# Substitutions in a minibinder against a lipocalin-like protein

The target was a lipocalin-like domain-containing protein from Prevotellaceae, or possibly one domain of it. The site lay across its strands and adjoining loops, where basic side chains sit beside leucines and accessible backbone groups.

Target sequence: MKRYAWLIAIGCMLLTLAACDWESSDNGNLDGFWQMTDVDTLATGGHENVKEQALTWSFQGCILEVRQATHKGTPIYIFKFSHEGDVLKTFNPYLNNRDMEDPLVEDVKDIEPFGFSALSQQFKVLKLTGSRLILQSPTLRLTFRKY

Starting 91-residue minibinder: SGYLSKEEFEEMYAKIESFADRLLERTEGNPEVQKASNKAEDLLEKLLKRGDKEETERYLNYLEKYENSSPEELLKALEKAIEEIEEILAQ

Predicted complex (target, then binder):
């Protein structure tokens, strides 16, 4: 076998690994921390800038963490999620509080400040780039910037 | 070298963002065109982050010529830009 052919084989394997590496994240651009900047109410056309509330969504693996990053002691909620095409589904929220044994969220009002209207929620993904995320539920449009 | 100043990066990023926002609004009801528009925005941002200011501006100007074109013509322009930018980024 010629040295040239063996070097080509190694080069092709490295290119395959490089392509897999940049595509190896399960969630692609979605992974990481997103600060909510705007909430639009679809029924009324109402608009609210929410940057100062410091509301964040973060995706990693199969979980979504939502929190308000203003000071210690604010609740942190953990959801399971799935993302397929232009559909993002969130479900099974729990309060991240070990002293309470991480209780399931049973009242949607606990998570409404983070843009939810149901314990299980489907969102249409209107925009997802490395810097911008826009989600639309039946009632709201949520605009985020990568943090 | 291809490094951008903070001001050059922010100016070009604002142009990409402004264009992408106009397209998102204009393509409501056209999910295939919106998907291509979002992909093009992502790729333009990747070019810019790589320091390829001239290539980023070239493709942005190209796409802007089609901003008011029919959905079909805009989609073809977006698909062409996507293919070419992906090829550049793969190098």
């Amino acid at each position: 076998m010629k040295r040239y052919a063996w070097l080509i084989a190694i080069g092709c394997m490295l290119l395959t690994l490089a392509a897999c590496d940049w595509e190896s994240s399960d969630n692609g651009n979605l992974d990481g921390f997103w600060q909510m900047t705007d909430v639009d109410t679809l029924a009324t056309g109402g608009h609210e800038n929410v940057k100062e509330q410091a509301l964040t969504w973060s995706f990693q693996g199969c979980i979504l963490e939502v929190r308000q990053a203003t000071h210690k002691g604010t609740p942190i909620y953990i959801f399971k999620f799935s993302h397929e095409g232009d559909v993002l589904k969130t479900f099974n929220p729990y309060l991240n509080n070990r002293d309470m044994e991480d209780p399931l969220v049973e009242d949607v009002k606990d998570i409404e400040p983070f843009g939810f209207s149901a314990l299980s929620q489907q969102f249409k993904v209107l925009k997802l780039t490395g810097s911008r995320l826009i989600l639309q539920s039946p009632t709201l449009r949520l605009t985020f910037r990568k943090y | 070298s291809g490094y951008l100043s903070k001001e050059e990066f922010e100016e070009m990023y604002a142009k990409i963002e402004s264009f992408a926002d106009r397209l998102l609004e204009r393509t409501e009801g056209n999910p295939e065109v919106q998907k291509a528009s979002n992909k093009a925005e992502d790729l333009l941002e990747k070019l810019l982050k790589r320091g390829d200011k001239e290539e980023t501006e070239r493709y942005l100007n190209y796409l802007e010529k089609y901003e008011n074109s029919s959905p079909e013509e805009l989609l073809k322009a977006l698909e062409k830009a996507i293919e070419e930018i992906e090829e550049i980024l793969a190098q």

All structures and binding effects described here were computed, not measured.

At the start, two binder helices met the target. On helix 1, Y13 hydrogen-bonded to target S131, E17 formed salt bridges with R132 and R145, and D21 paired with R132. On helix 2, N38 bonded to target K127 and the L126 backbone, E41 bridged K127 and R132, D42 bonded to N29 and the G130 backbone, and E45 to T129 and S131. Each step altered the working design, the best binder so far.

Step 1. With D42→Y and E45→Y, predicted association was disfavored relative to the starting design. Both carboxylates had hydrogen-bonded to the target's loops, and the variant could not be placed reliably. Two aromatic rings may have been too bulky for that polar patch.

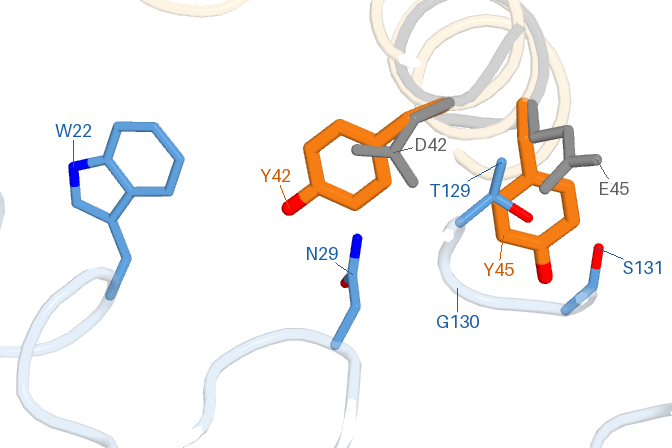
D42→Y and E45→Y overlaid on the earlier pose near target N29, T129 and S131, with old side chains gray, new ones orange and target residues blue. Each close-up shows one of several predicted models, with close polar atoms joined by dashes; the text follows the consensus of the predictions, so the two can differ.

Step 2. E41→Q and D42→K hindered modelled binding and left no dependable pose. Neutralizing the partner of target K127 and R132 while adding a positive charge next door probably suited this basic surface poorly. The starting design stayed.

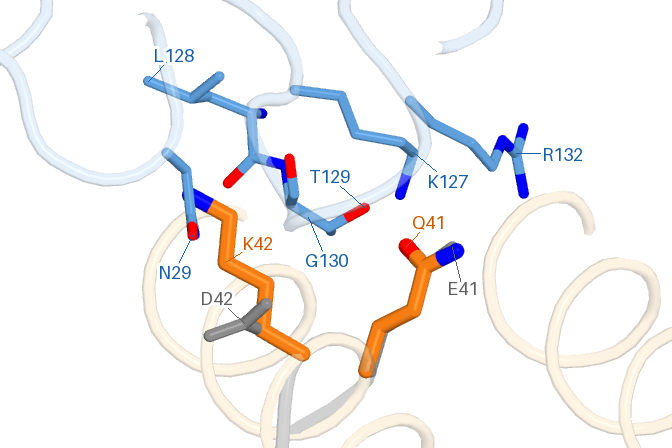
E41→Q and D42→K overlaid on the earlier pose near target N29, K127 and R132.

Step 3. A20→S and E25→D, both on helix 1, made a much stronger predicted binder, which became the working design. Alanine had only grazed target K127 and R132, whereas the serine hydrogen-bonded to K127. Neither acid at position 25 held a steady contact, so serine is the more obvious contributor, although it was not tested alone. Elsewhere, binder L24 gained packing against target L126, E28 a salt bridge to K124, and Q34 a bond to the V125 backbone, while N38 and E45 each lost a hydrogen bond.

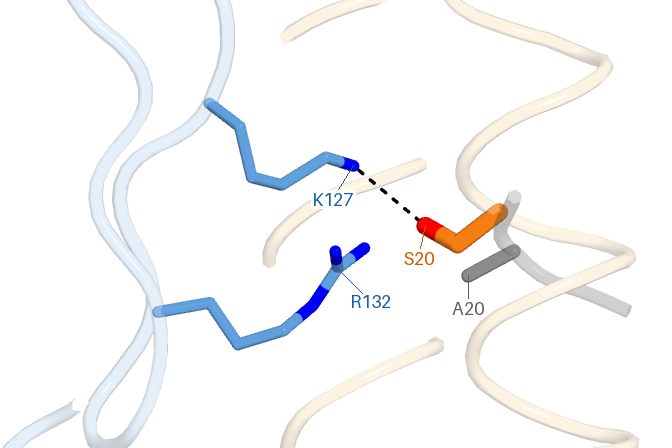
A20→S beside target K127 and R132.

Step 4. For the binder carrying Y13→D and N38→Q, computed association was less favorable than for the working design. Position 13 lost its bond to target S131. The longer Q38 reached the L126 and L128 backbone, but binder E28, Q34 and S37 lost their links to target K124, V125 and K127, perhaps outweighing the gains.

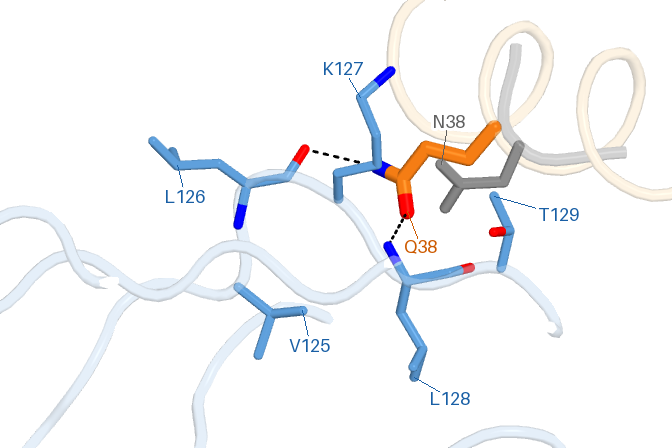
N38→Q beside target L126, K127 and L128.

Step 5. E17→Q and E28→R were predicted to hinder binding severely. The two acids had paired with target R145 and K124, respectively, and no convincing pose remained. The shift toward positive charge was a plausible cause.

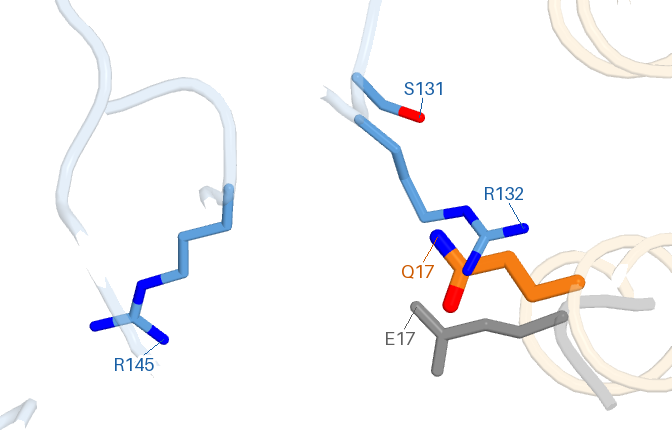
E17→Q beside target R132 and R145.

Step 6. S37→F and D42→T left a far weaker predicted binder, with uncertain placement. Phenylalanine cannot reproduce serine's hydrogen bond to target K127, and threonine may have been unable to span N29 and the G130 backbone as aspartate had.

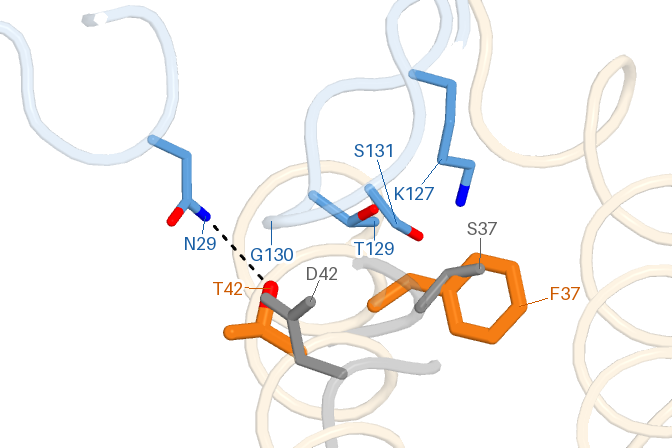
S37→F and D42→T beside target N29, K127 and G130.

Step 7. With S37→N and E41→F, modelled association was strongly disfavored, and no reliable complex emerged. Both original residues had engaged target K127, and E41 also R132. A phenyl ring between those two cations was probably a poor replacement for a carboxylate.

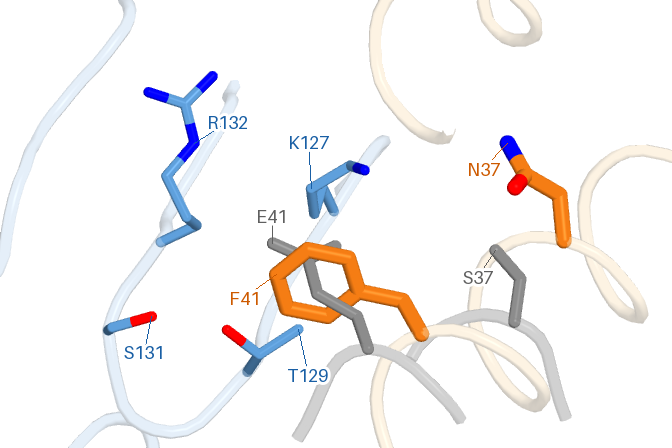
S37→N and E41→F beside target K127, T129 and R132.

Step 8. L24→I, P31→S and S37→R helped predicted binding and were carried forward. I24 preserved the packing against target L126 and K127. S31 hydrogen-bonded to D86, where proline had made no lasting contact, and the long R37 bonded to the L126 backbone in place of K127. Binder Q34 also picked up target D86, and D21 paired with K127 as N38 released it. The richer polar network may explain the gain, but the credit cannot be divided.

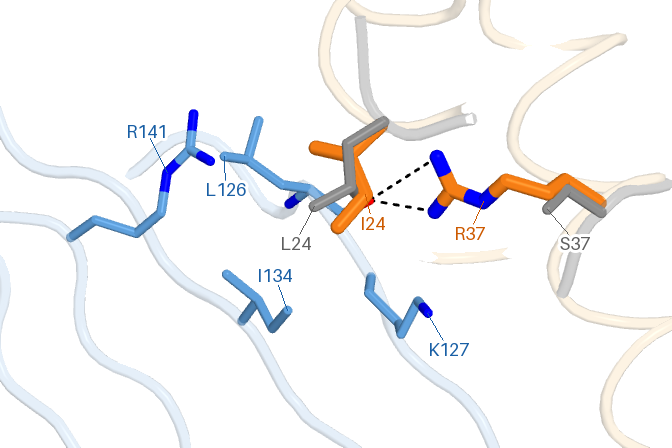
L24→I and S37→R beside target L126, K127 and I134.

Step 9. E28→K and S31→P made the binder much weaker in the prediction. K28, in the loop between the helices, still lay against target L126, but lost the K124 salt bridge and brought a positive charge near R141. Restoring proline removed the bond to D86, and binder Q34 lost its bonds to both D86 and V125.

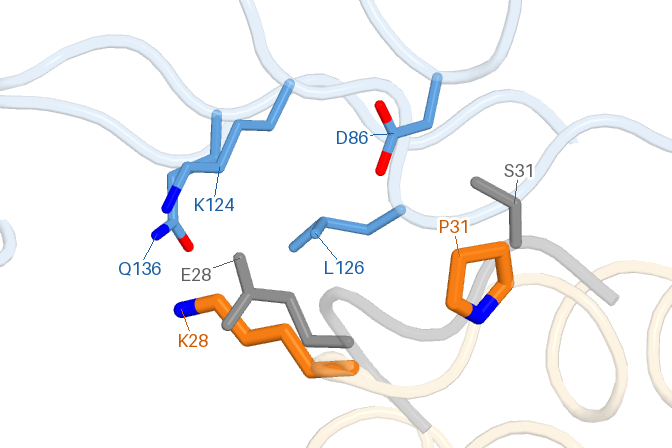
E28→K and S31→P beside target D86, K124 and L126.

Step 10. With S20→Q and Q34→L, computed association fell far below that of the working design, and the pose was unresolved. Leucine cannot make glutamine's side-chain bonds to target D86 and the V125 backbone, and Q20 may have been too long for the space beside K127.

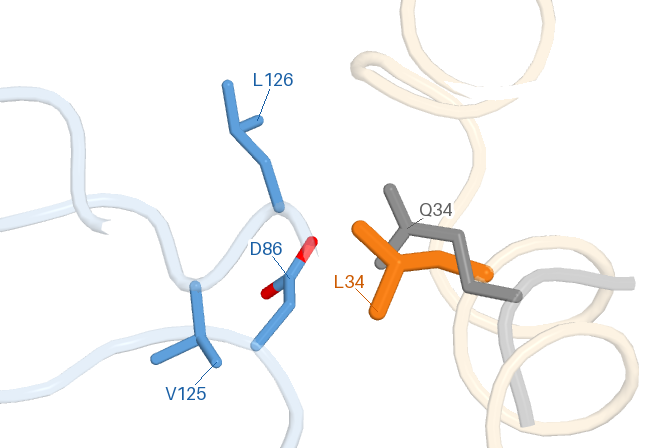
Q34→L beside target D86, V125 and L126.

Step 11. D25→E and E28→I hindered predicted binding. By now D25 paired with target R141, and glutamate kept that bridge. I28 retained packing against L126 but gave up the K124 salt bridge. The contacts do not settle whether that loss, isoleucine's branched shape or the longer acid was responsible.

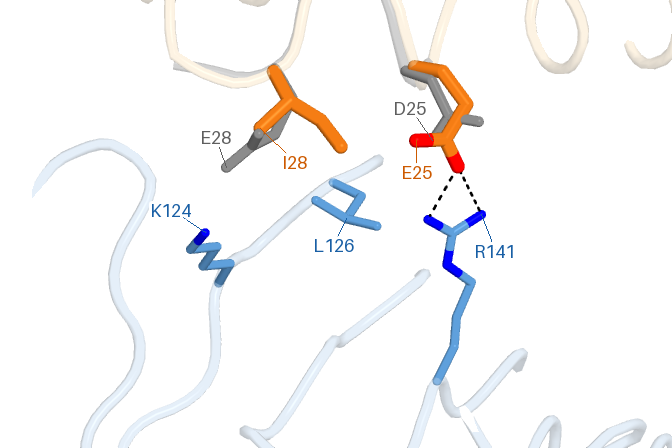
D25→E and E28→I beside target K124, L126 and R141.

Step 12. E17→Q, E28→P and E45→Q gave a far weaker modelled binder with no trustworthy pose. Three negative charges disappeared together, including the partners of target R132, R145 and K124, which probably reduced attraction to the site. Proline may also have constrained the binder's loop.

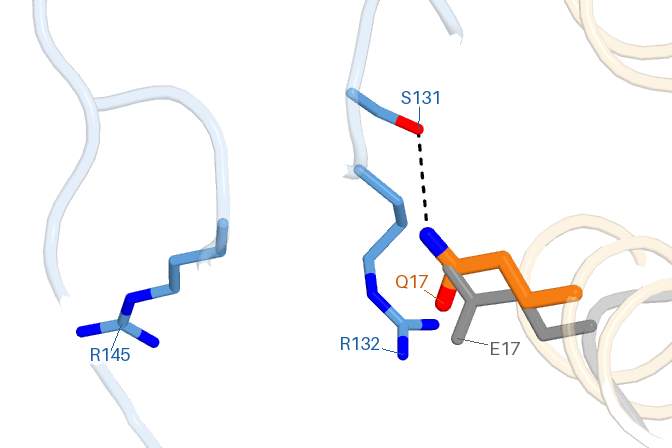
E17→Q beside target S131, R132 and R145.

Step 13. For the binder carrying I24→Y and N38→E, predicted association was heavily disfavored, and its position was uncertain. Tyrosine may have crowded target L126 and K127, where isoleucine had fitted. Glutamate also lacks the amide with which N38 had presumably bonded to the L128 backbone.

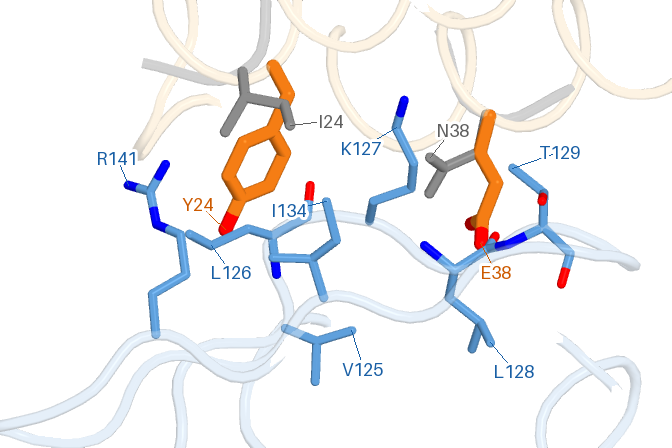
I24→Y and N38→E overlaid on the earlier pose near target L126, K127 and L128.

Step 14. E17→R and D25→S greatly hindered computed binding, and the variant found no secure placement. The acids had paired with target R132, R145 and R141. Neither replacement could form those salt bridges, and R17 would probably have been repelled.

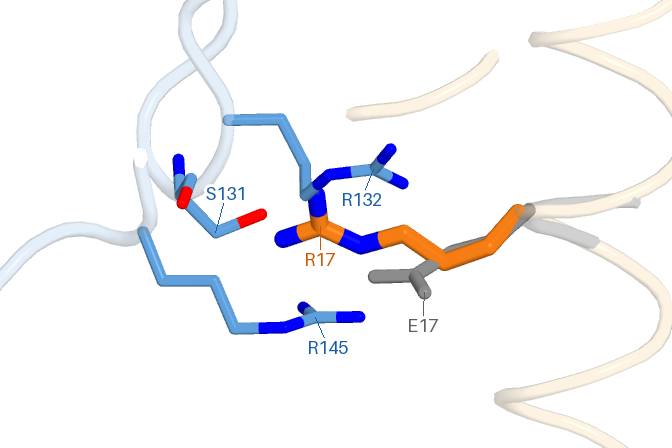
E17→R overlaid on the earlier pose near target R132 and R145.

Step 15. Y13→K and E79→Q produced a stronger predicted binder, which became the working design. The contacts do not explain this. K13 gave up the bond to target S131 and sat near the like-charged R145, while position 79, on helix 4, had no steady target contact before or after. Binder Q34 also lost its bond to the V125 backbone.

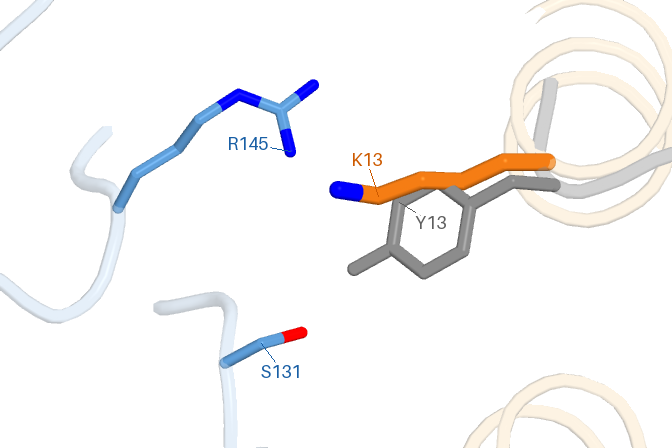
Y13→K beside target S131 and R145.

Step 16. With D21→L and E41→Q, modelled association was much less favorable. Each acid had bridged target K127 and R132. The binder now adopted a different pose, with L21 against L126 and Q41 bonded to R141, suggesting that the pair had helped fix its orientation.

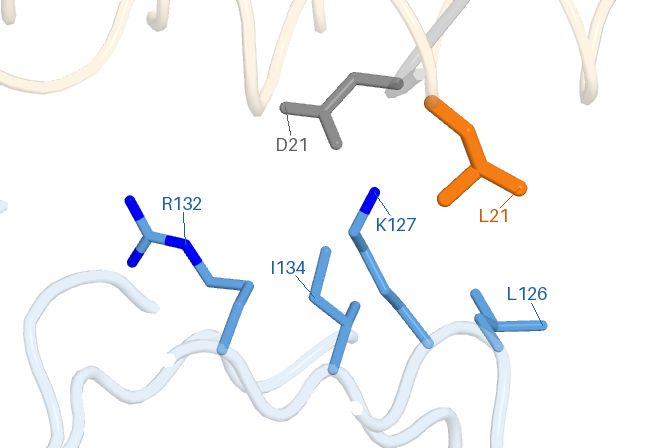
D21→L beside target L126, K127 and R132.

Step 17. S20→E and D21→E sharply hindered predicted binding, leaving no credible pose. Both short side chains had engaged target K127, and D21 also R132. Extra negative charge was evidently not enough, perhaps because two glutamates needed more room than was available.

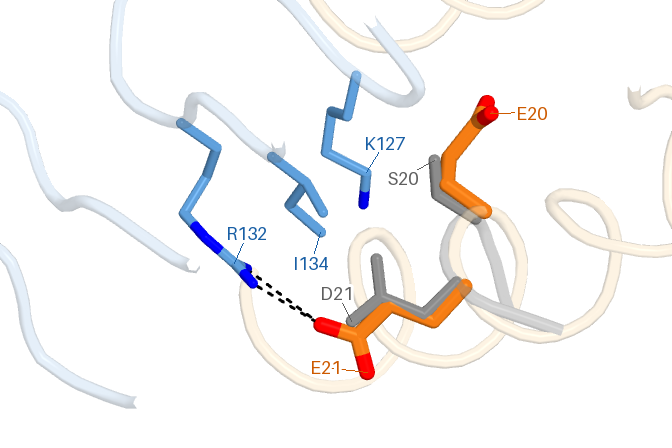
S20→E and D21→E beside target K127, R132 and I134.

Step 18. N38→L and E41→H left a much weaker computed binder in a shifted pose. L38 lost the bond to the target's L128 backbone and lay against D86, V125 and K127. H41 touched K127 and T129 without the former salt bridges, and binder E17 switched from target R145 to K127. Packing apparently failed to replace the polar anchors.

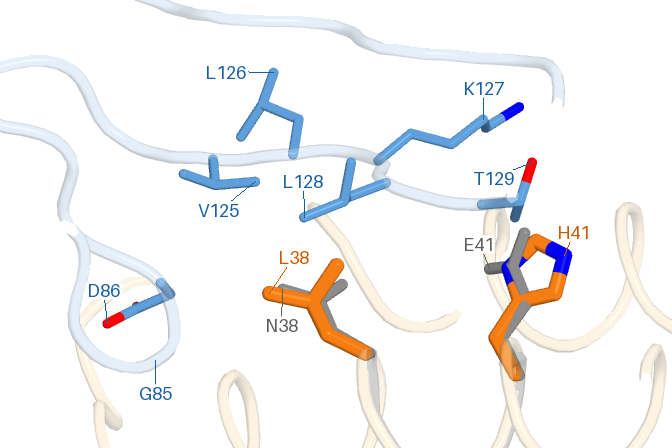
N38→L and E41→H near target D86, V125, K127 and T129, with the old binder overlaid on the new pose.

Step 19. With T27→I and E28→M, predicted association was favored over the working design, and both were kept. Neither residue at position 27 made steady contact. M28 lost the salt bridge to target K124 but stayed against L126, which its flexible nonpolar chain may suit. Binder Q34 regained the V125 backbone, and R37 and E41 packed against K127, although I24 lost K127 and E41 lost R132. Neither substitution was tested alone.

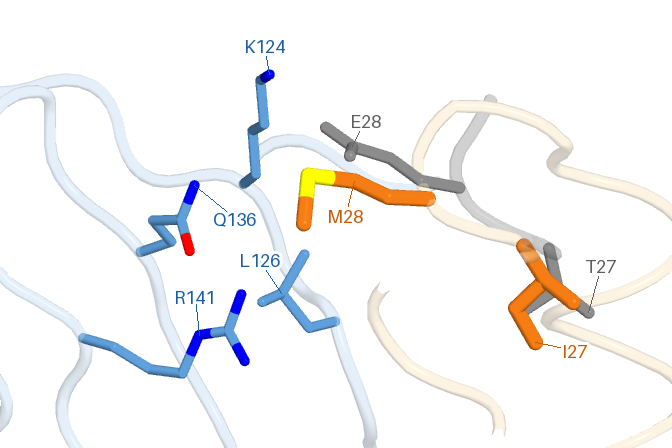
T27→I and E28→M beside target K124, L126 and R141.

The design from step 19 was the best overall, with a confidently modelled interface and far better predicted binding than the start. It carried Y13→K, A20→S, L24→I, E25→D, T27→I, E28→M, P31→S, S37→R and E79→Q.

Final sequence: SGYLSKEEFEEMKAKIESFSDRLIDRIMGNSEVQKARNKAEDLLEKLLKRGDKEETERYLNYLEKYENSSPEELLKALQKAIEEIEEILAQ

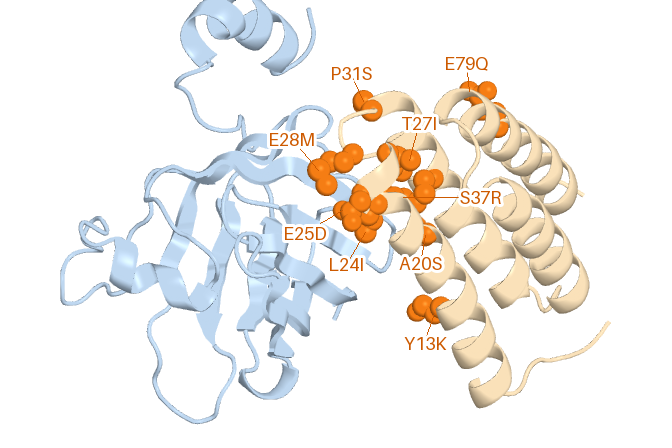
The final complex, with the target pale blue, the binder pale orange and side chains that differ from the start as orange spheres.

Because substitutions came in groups, the preferences at single positions are inferences. The predictions favor acids at binder positions 17, 21, 25 and 41, facing target K127, R132, R141 and R145, with a small hydrogen-bonding residue at 20. Against target L126 they favor moderate nonpolar side chains, isoleucine at 24 and methionine at 28, and the K124 salt bridge appears dispensable. Along helix 2 they favor hydrogen bonds from S31, Q34, R37, N38 and D42 to target D86, N29 and the backbone between V125 and G130. They argue against aromatics at 24, 37, 41 and 42, long side chains at 20, positive charge at 17, 28 or 42, and leucine in place of the amides at 34 and 38.